# Nanobody design against phosphoribosylpyrophosphate synthetase

The target is phosphoribosylpyrophosphate synthetase from Flavobacteriales.

Target sequence: MDNSENMDRMTTLSQVMNTLSARGIHREFRMNESCEMKFENSEKVYQPSELTILKTYRFEGDSNPDDSAVLYVVKDNAGNRGMIIDSYGADSNYPGEKFDEFLRDIPIQESEEFNF

Starting nanobody, numbered sequentially along the chain: QVQLVESGGGLVQAGGSLRLSCAASGLTFSLGDMAWFRRAPGKEREFVAAIQLIRGKTYYADSVKGRFTISRDHAKNTVSLQMNSLRPEDTAVYYCAASPIAIRTGPDPAKYYQYWGQGTRVTVSA

All structures and binding outcomes here are computed predictions, with no experimental measurements behind them.

## Trial 1: Ile54Gln and Tyr112Gln

The binder is changed by Ile54Gln and Tyr112Gln. What follows for predicted binding is a large impairment. In the starting design, Ile54 in CDR2 rests against target Arg58, Ser68, Ala69 and Tyr88, while Tyr112 in CDR3 lies against target Arg104. The variant cannot be placed reliably on the target. Glutamine may be too polar for one of these contacts, but the two effects cannot be separated here. The starting design remains the reference.

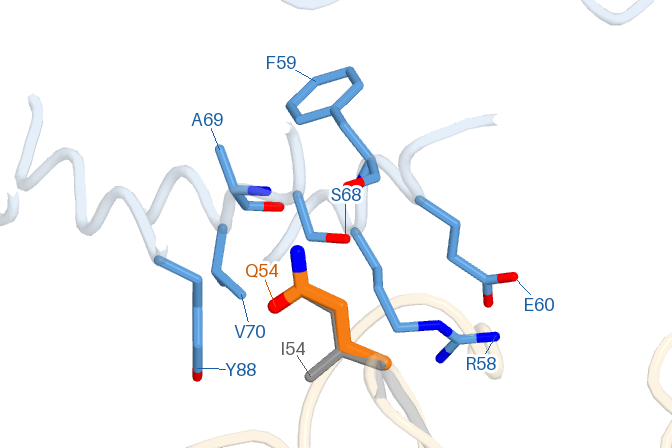
Ile54Gln overlaid on the earlier pose, with the old side chain gray, the new one orange and target residues, including Arg58, Ser68 and Tyr88, blue. Each close-up shows one of several predicted models, with close polar atoms joined by dashes; only those that persist from model to model count as bonds in the text.

## Trial 2: Phe29Ser and Thr105Ser

Owing to Phe29Ser and Thr105Ser, the complex is predicted to strengthen greatly. In CDR1, Phe29 lies against target Lys55 and Glu110, whereas Ser29 hydrogen-bonds to that glutamate. A small hydroxyl plausibly suits this charged patch better than a hydrophobic ring. In CDR3, Ser105 keeps threonine's hydrogen bonds to target Asp100 and Arg104 but loses contact with target Glu97.

The binder's own Arg104 gains contact with target Tyr94 and loses hydrogen bonds to target Ser92 and Asp100. Neither replacement can be credited alone, and both enter the new reference.

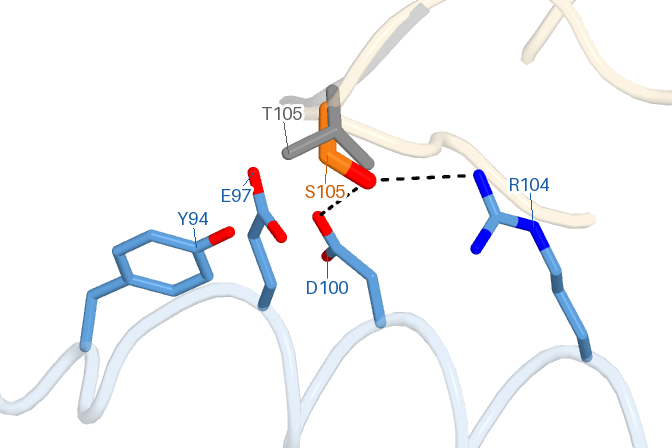
Thr105Ser with target Tyr94, Glu97, Asp100 and Arg104.

## Trial 3: Pro100Thr and Arg104Tyr

The predicted annotation for Pro100Thr and Arg104Tyr is strongly affinity-reducing. In the reference CDR3, Pro100 touches target Ile108 and hydrogen-bonds through its backbone to target Thr56. Binder Arg104 forms a salt bridge with target Asp86, bonds to the backbone of target Ser87 and lies against target Tyr88 and Tyr94. No dependable binding mode emerges for the variant. Tyrosine's lack of positive charge is a likely cause, although Thr100 may contribute.

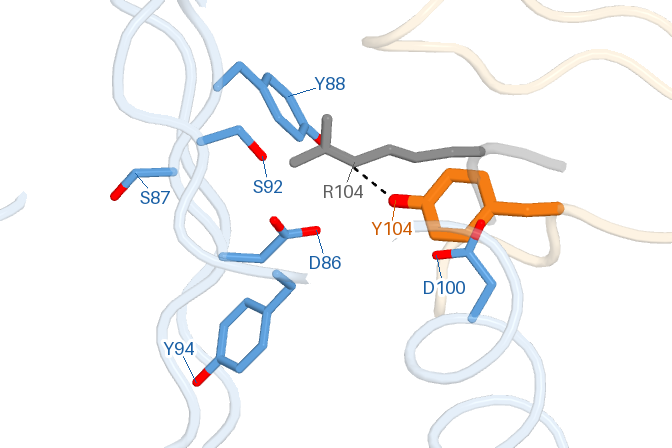
Binder Arg104Tyr with target Asp86, Ser87, Tyr88 and Tyr94.

## Trial 4: Ser29Thr and Leu53Ile

Following Ser29Thr and Leu53Ile, predicted affinity decreases sharply from that of the reference. Before the change, binder Ser29 bonds to target Glu110, and Leu53 in CDR2 leans on target Arg58. Both replacements add a branch next to the backbone, which might disturb the loops, but the modelled complex is too uncertain to show this. Neither is kept.

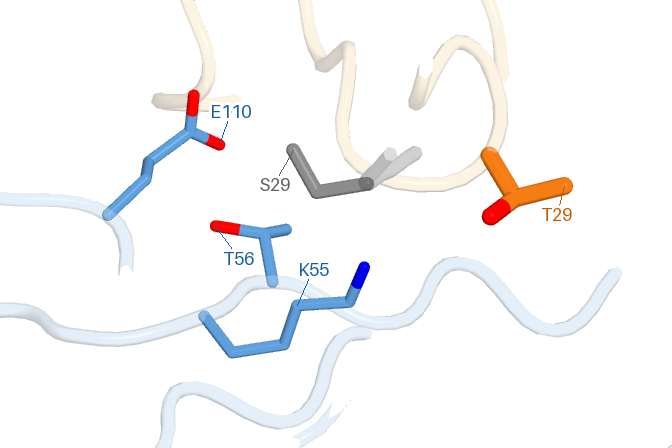
Ser29Thr overlaid on the earlier pose, with target Lys55, Thr56 and Glu110.

## Trial 5: Ala102Leu

The binder is changed by Ala102Leu, and a large impairment of predicted binding follows. Ala102 in CDR3 uses its backbone to hydrogen-bond to target Tyr72. With leucine there, the binder finds no convincing placement. The extra bulk may make it harder for this stretch of backbone to settle against the target, and the reference keeps alanine.

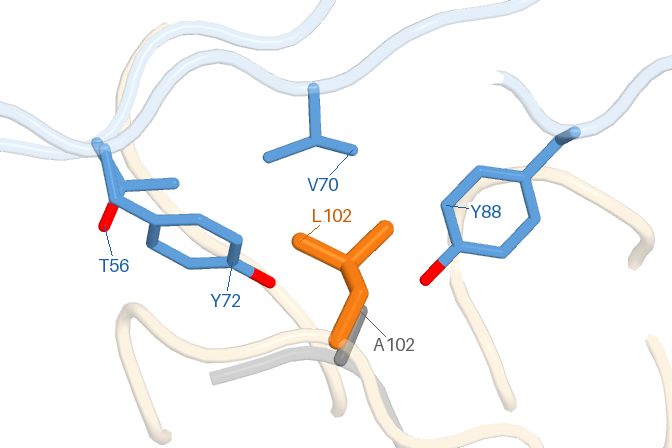
Ala102Leu with target Thr56, Val70, Tyr72 and Tyr88.

## Trial 6: Pro100Asp and Tyr112Ser

Owing to Pro100Asp and Tyr112Ser, the modelled complex weakens greatly. In the reference, these binder positions touch target Ile108 and Arg104, respectively; the variant's contacts cannot be assigned reliably. Aspartate would put a negative charge beside a hydrophobic side chain and near target Glu110, while serine would offer much less surface than tyrosine. Either could matter, and both are dropped.

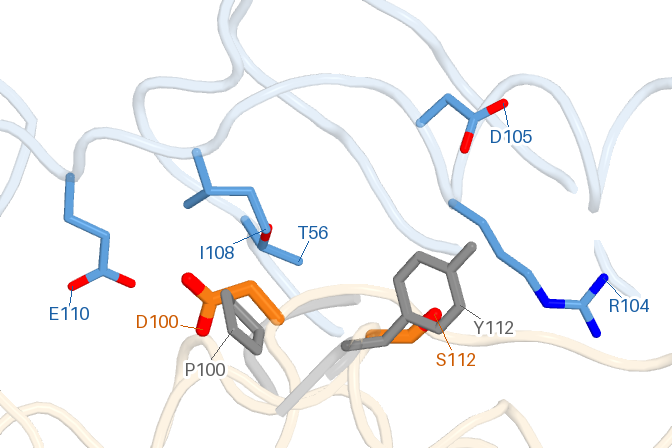
Pro100Asp and Tyr112Ser with target Thr56, Arg104, Ile108 and Glu110.

## Trial 7: Ser30Trp and Arg104Ile

The computed annotation for Ser30Trp and Arg104Ile is strongly affinity-reducing. Ser30 in CDR1 pairs backbone to backbone with target Thr56 and fits against Tyr57 and Arg58 on the same strand. Tryptophan may crowd that pairing, and isoleucine at binder position 104 cannot form the salt bridge to target Asp86. The variant yields no trustworthy structure to distinguish these explanations, and the reference stands.

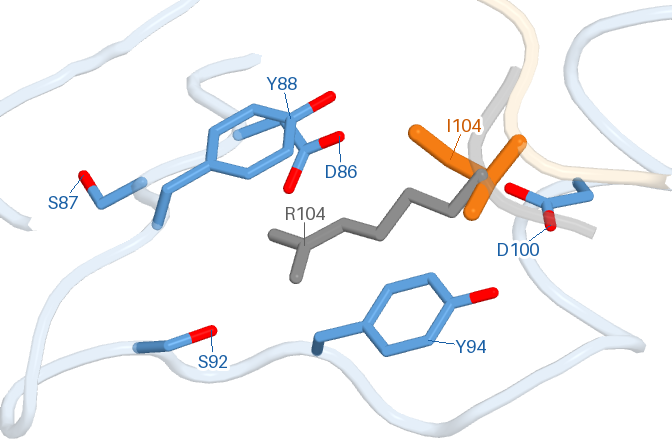
Binder Arg104Ile overlaid on the earlier pose, with target Asp86, Tyr88 and Tyr94.

## Trial 8: Ile54Val and Pro100Leu

Following Ile54Val and Pro100Leu, predicted affinity increases over the reference. Binder Val54 stays against target Arg58, Ser68 and Tyr88, trading target Ala69 for Val70. Binder Leu100 preserves the backbone bond to target Thr56 and touches target Glu110 as well as Ile108.

Elsewhere, binder Arg104 regains its backbone bond to target Asp100, while some contacts disappear, including a salt bridge from binder Arg55 to target Asp66. A better nonpolar fit at either replaced position could explain the gain. Both replacements join the reference.

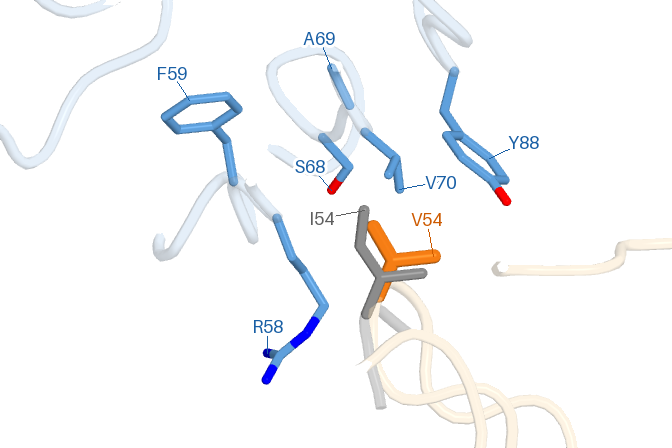
Ile54Val with target Arg58, Ser68, Ala69, Val70 and Tyr88.

## Trial 9: Leu53Ile and Arg55Val

The binder is changed by Leu53Ile and Arg55Val. What follows for predicted binding is impairment. In CDR2, Ile53 touches target Arg58 as leucine does. Binder Val55 retains arginine's contact with target Tyr88 and exchanges target Ser68 for Pro65. These shifts do not clearly explain the result, though losing a positive charge near target Asp66 may matter. Leu53Ile has now appeared in two rejected pairs without being tested alone.

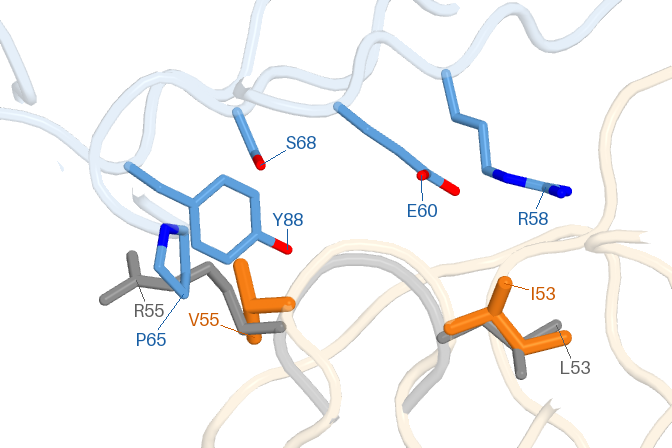
Arg55Val and Leu53Ile with target Arg58, Pro65, Ser68 and Tyr88.

## Trial 10: Ser29Asp and Ala102Leu

Owing to Ser29Asp and Ala102Leu, the complex is expected to weaken. Binder Ser29 hydrogen-bonds to target Thr56 and Glu110, whereas Asp29 pairs its backbone with that of target Arg58. Binder Thr28 also leaves target Lys55 and Glu110 for Arg58, suggesting that repulsion between the aspartate and target Glu110 shifts CDR1 along the strand.

Binder Leu102 keeps the backbone bond to target Tyr72 and adds contacts with target Val70 and Tyr88. Leucine can therefore be accommodated in this background, although neither trial containing it favors it. The reference is unchanged.

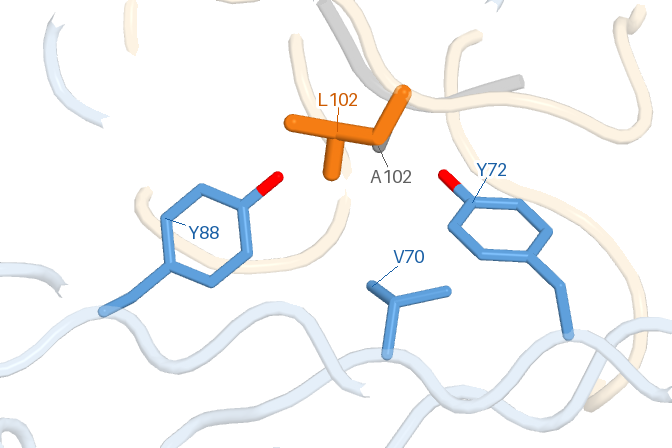
Ala102Leu with target Val70, Tyr72 and Tyr88.

## Trial 11: Ser30Lys

The predicted annotation for Ser30Lys is strongly affinity-reducing. Binder Ser30 hydrogen-bonds to the target backbone at Thr56 and Arg58 and touches target Tyr57 and Arg58. Lys30 merely rests against that arginine, and binder Tyr115 loses its bond to target Glu110. Gains elsewhere, including the salt bridge from binder Arg55 to target Asp66, do not compensate. Close pairing with this strand appears to need a small residue, and serine stays.

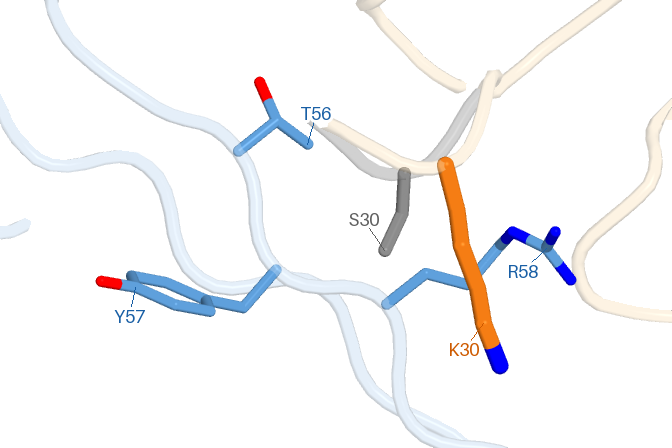
Ser30Lys with target Thr56, Tyr57 and Arg58.

## Trial 12: Tyr112Gln

Following Tyr112Gln, predicted affinity is maintained at about the reference level. Binder Gln112 lies against target Arg104 as tyrosine does, with a few contacts gained and lost elsewhere. The aromatic ring thus seems dispensable. This points toward Ile54Gln as the main problem in trial 1, although the backgrounds differ. The reference retains Tyr112.

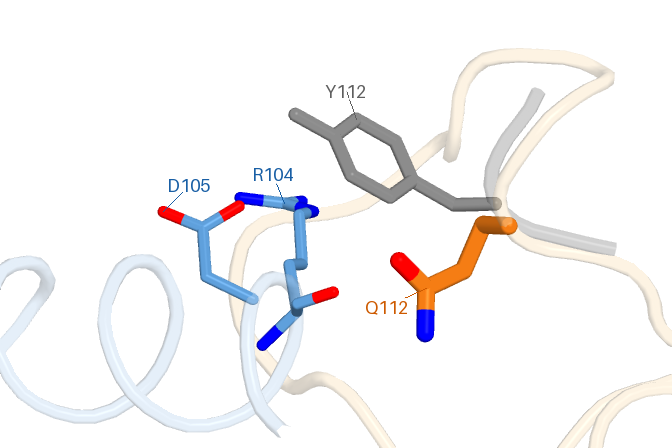
Tyr112Gln with target Arg104 and Asp105.

## Trial 13: Leu100Lys and Arg104Val

The binder is changed by Leu100Lys and Arg104Val, and severe impairment of binding is predicted. No credible arrangement of the two chains results. Lysine would bring a charge to the contact with target Ile108, and valine would forfeit the salt bridge to target Asp86. Neither is kept. Every variant lacking binder Arg104 fares much worse, though each also carries a second replacement.

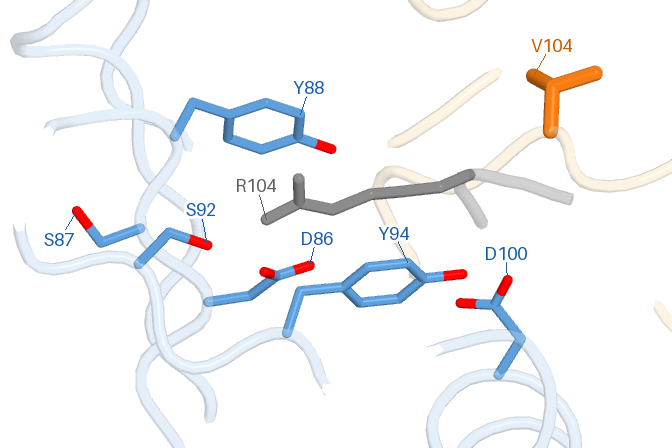
Binder Arg104Val overlaid on the earlier pose, with target Asp86, Tyr88 and Tyr94.

## Trial 14: Leu53Trp and Asp108Glu

Owing to Leu53Trp and Asp108Glu, the modelled complex weakens greatly. Where binder Leu53 touches only target Arg58, Trp53 also reaches target Phe59, Glu60, Ser68 and Val70. Glu108 in CDR3 preserves aspartate's salt bridge to target Arg104. New backbone bonds form in CDR3, but binder Thr28 loses its bonds to target Lys55 and Glu110. The large ring may gain its contacts by displacing CDR1, although its effect is not isolated. The reference stands.

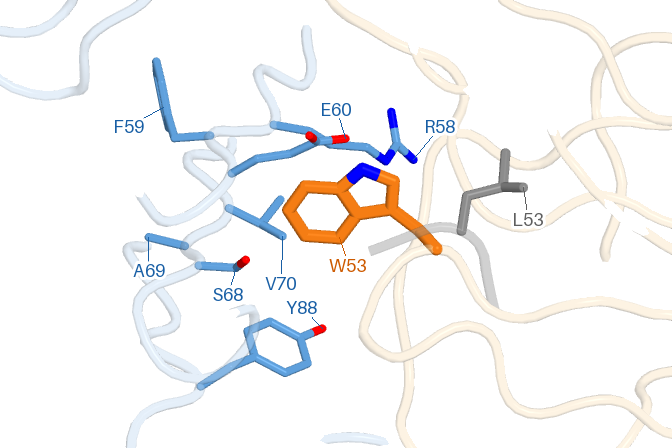
Leu53Trp with target Arg58, Phe59, Glu60, Ser68 and Val70.

## Trial 15: Leu100Ile

The computed annotation for Leu100Ile is affinity-enhancing. Like leucine, binder Ile100 bonds through its backbone to target Thr56 and touches target Ile108 and Glu110. A few interactions vanish elsewhere, including that of binder Val54 with target Val70, so the contacts do not explain the gain. Isoleucine's branching may better suit the local backbone shape. The replacement is kept.

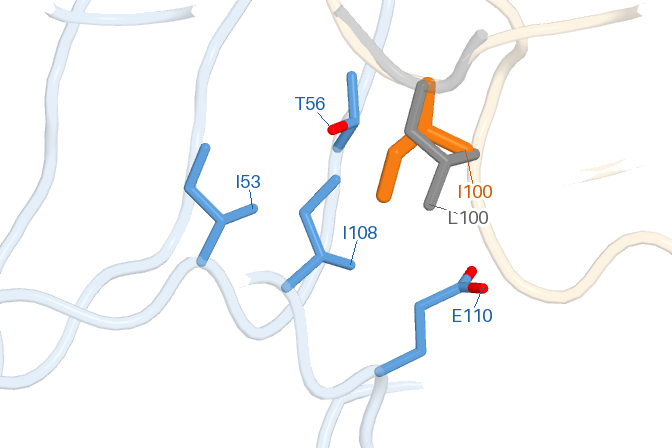
Leu100Ile with target Ile53, Thr56, Ile108 and Glu110.

## Final design

The best design comes from trial 15 and carries Phe29Ser, Ile54Val, Pro100Ile and Thr105Ser. It is predicted to bind far better than the starting nanobody, and its interface is modelled with confidence.

Final sequence: QVQLVESGGGLVQAGGSLRLSCAASGLTSSLGDMAWFRRAPGKEREFVAAIQLVRGKTYYADSVKGRFTISRDHAKNTVSLQMNSLRPEDTAVYYCAASIIAIRSGPDPAKYYQYWGQGTRVTVSA

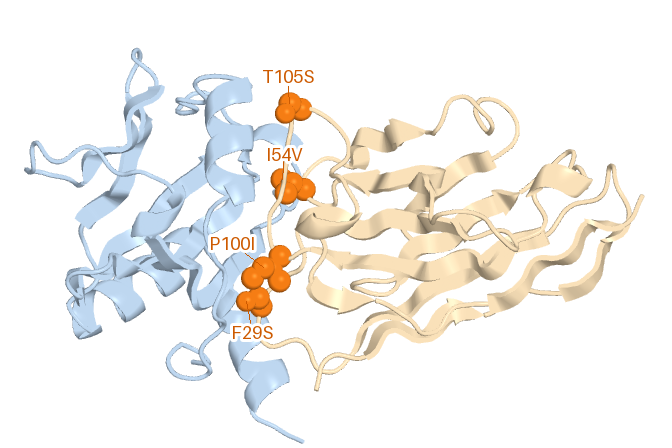
The whole final complex, with the target pale blue, the binder pale orange and side chains that differ from the start as orange spheres.

## What the target wants from a binder

In CDR1, the predictions favor small hydrogen-bonding residues that follow the target strand from Lys55 to Arg58. Binder Ser30 pairs with that backbone, while binder Thr28 and Ser29 also engage target Glu110. In CDR2, they favor modest aliphatic side chains, Leu53 and Val54, against target Arg58, with binder Arg55 reaching target Asp66.

In CDR3, they favor isoleucine at position 100 beside target Ile108, and a small Ala102 between the hydrophobic Ile101 and Ile103, two positions left untested. Binder Arg104 appears central, pairing with target Asp86 and lying against two tyrosines. Binder Ser105 and Asp108 complement Asp100 and Arg104 on the target helix, while binder position 112 accepts tyrosine or glutamine.

Single replacements in the binder argue against lysine at 30 and, in the background tested, leucine at 102. Paired replacements suggest, less firmly, avoiding a negative charge at 29, tryptophan at 30 or 53, isoleucine at 53, glutamine at 54, either charge at 100 and any loss of Arg104. The predictions favor preserving the hydrogen bonds along the target strand over adding contacts with bulkier side chains.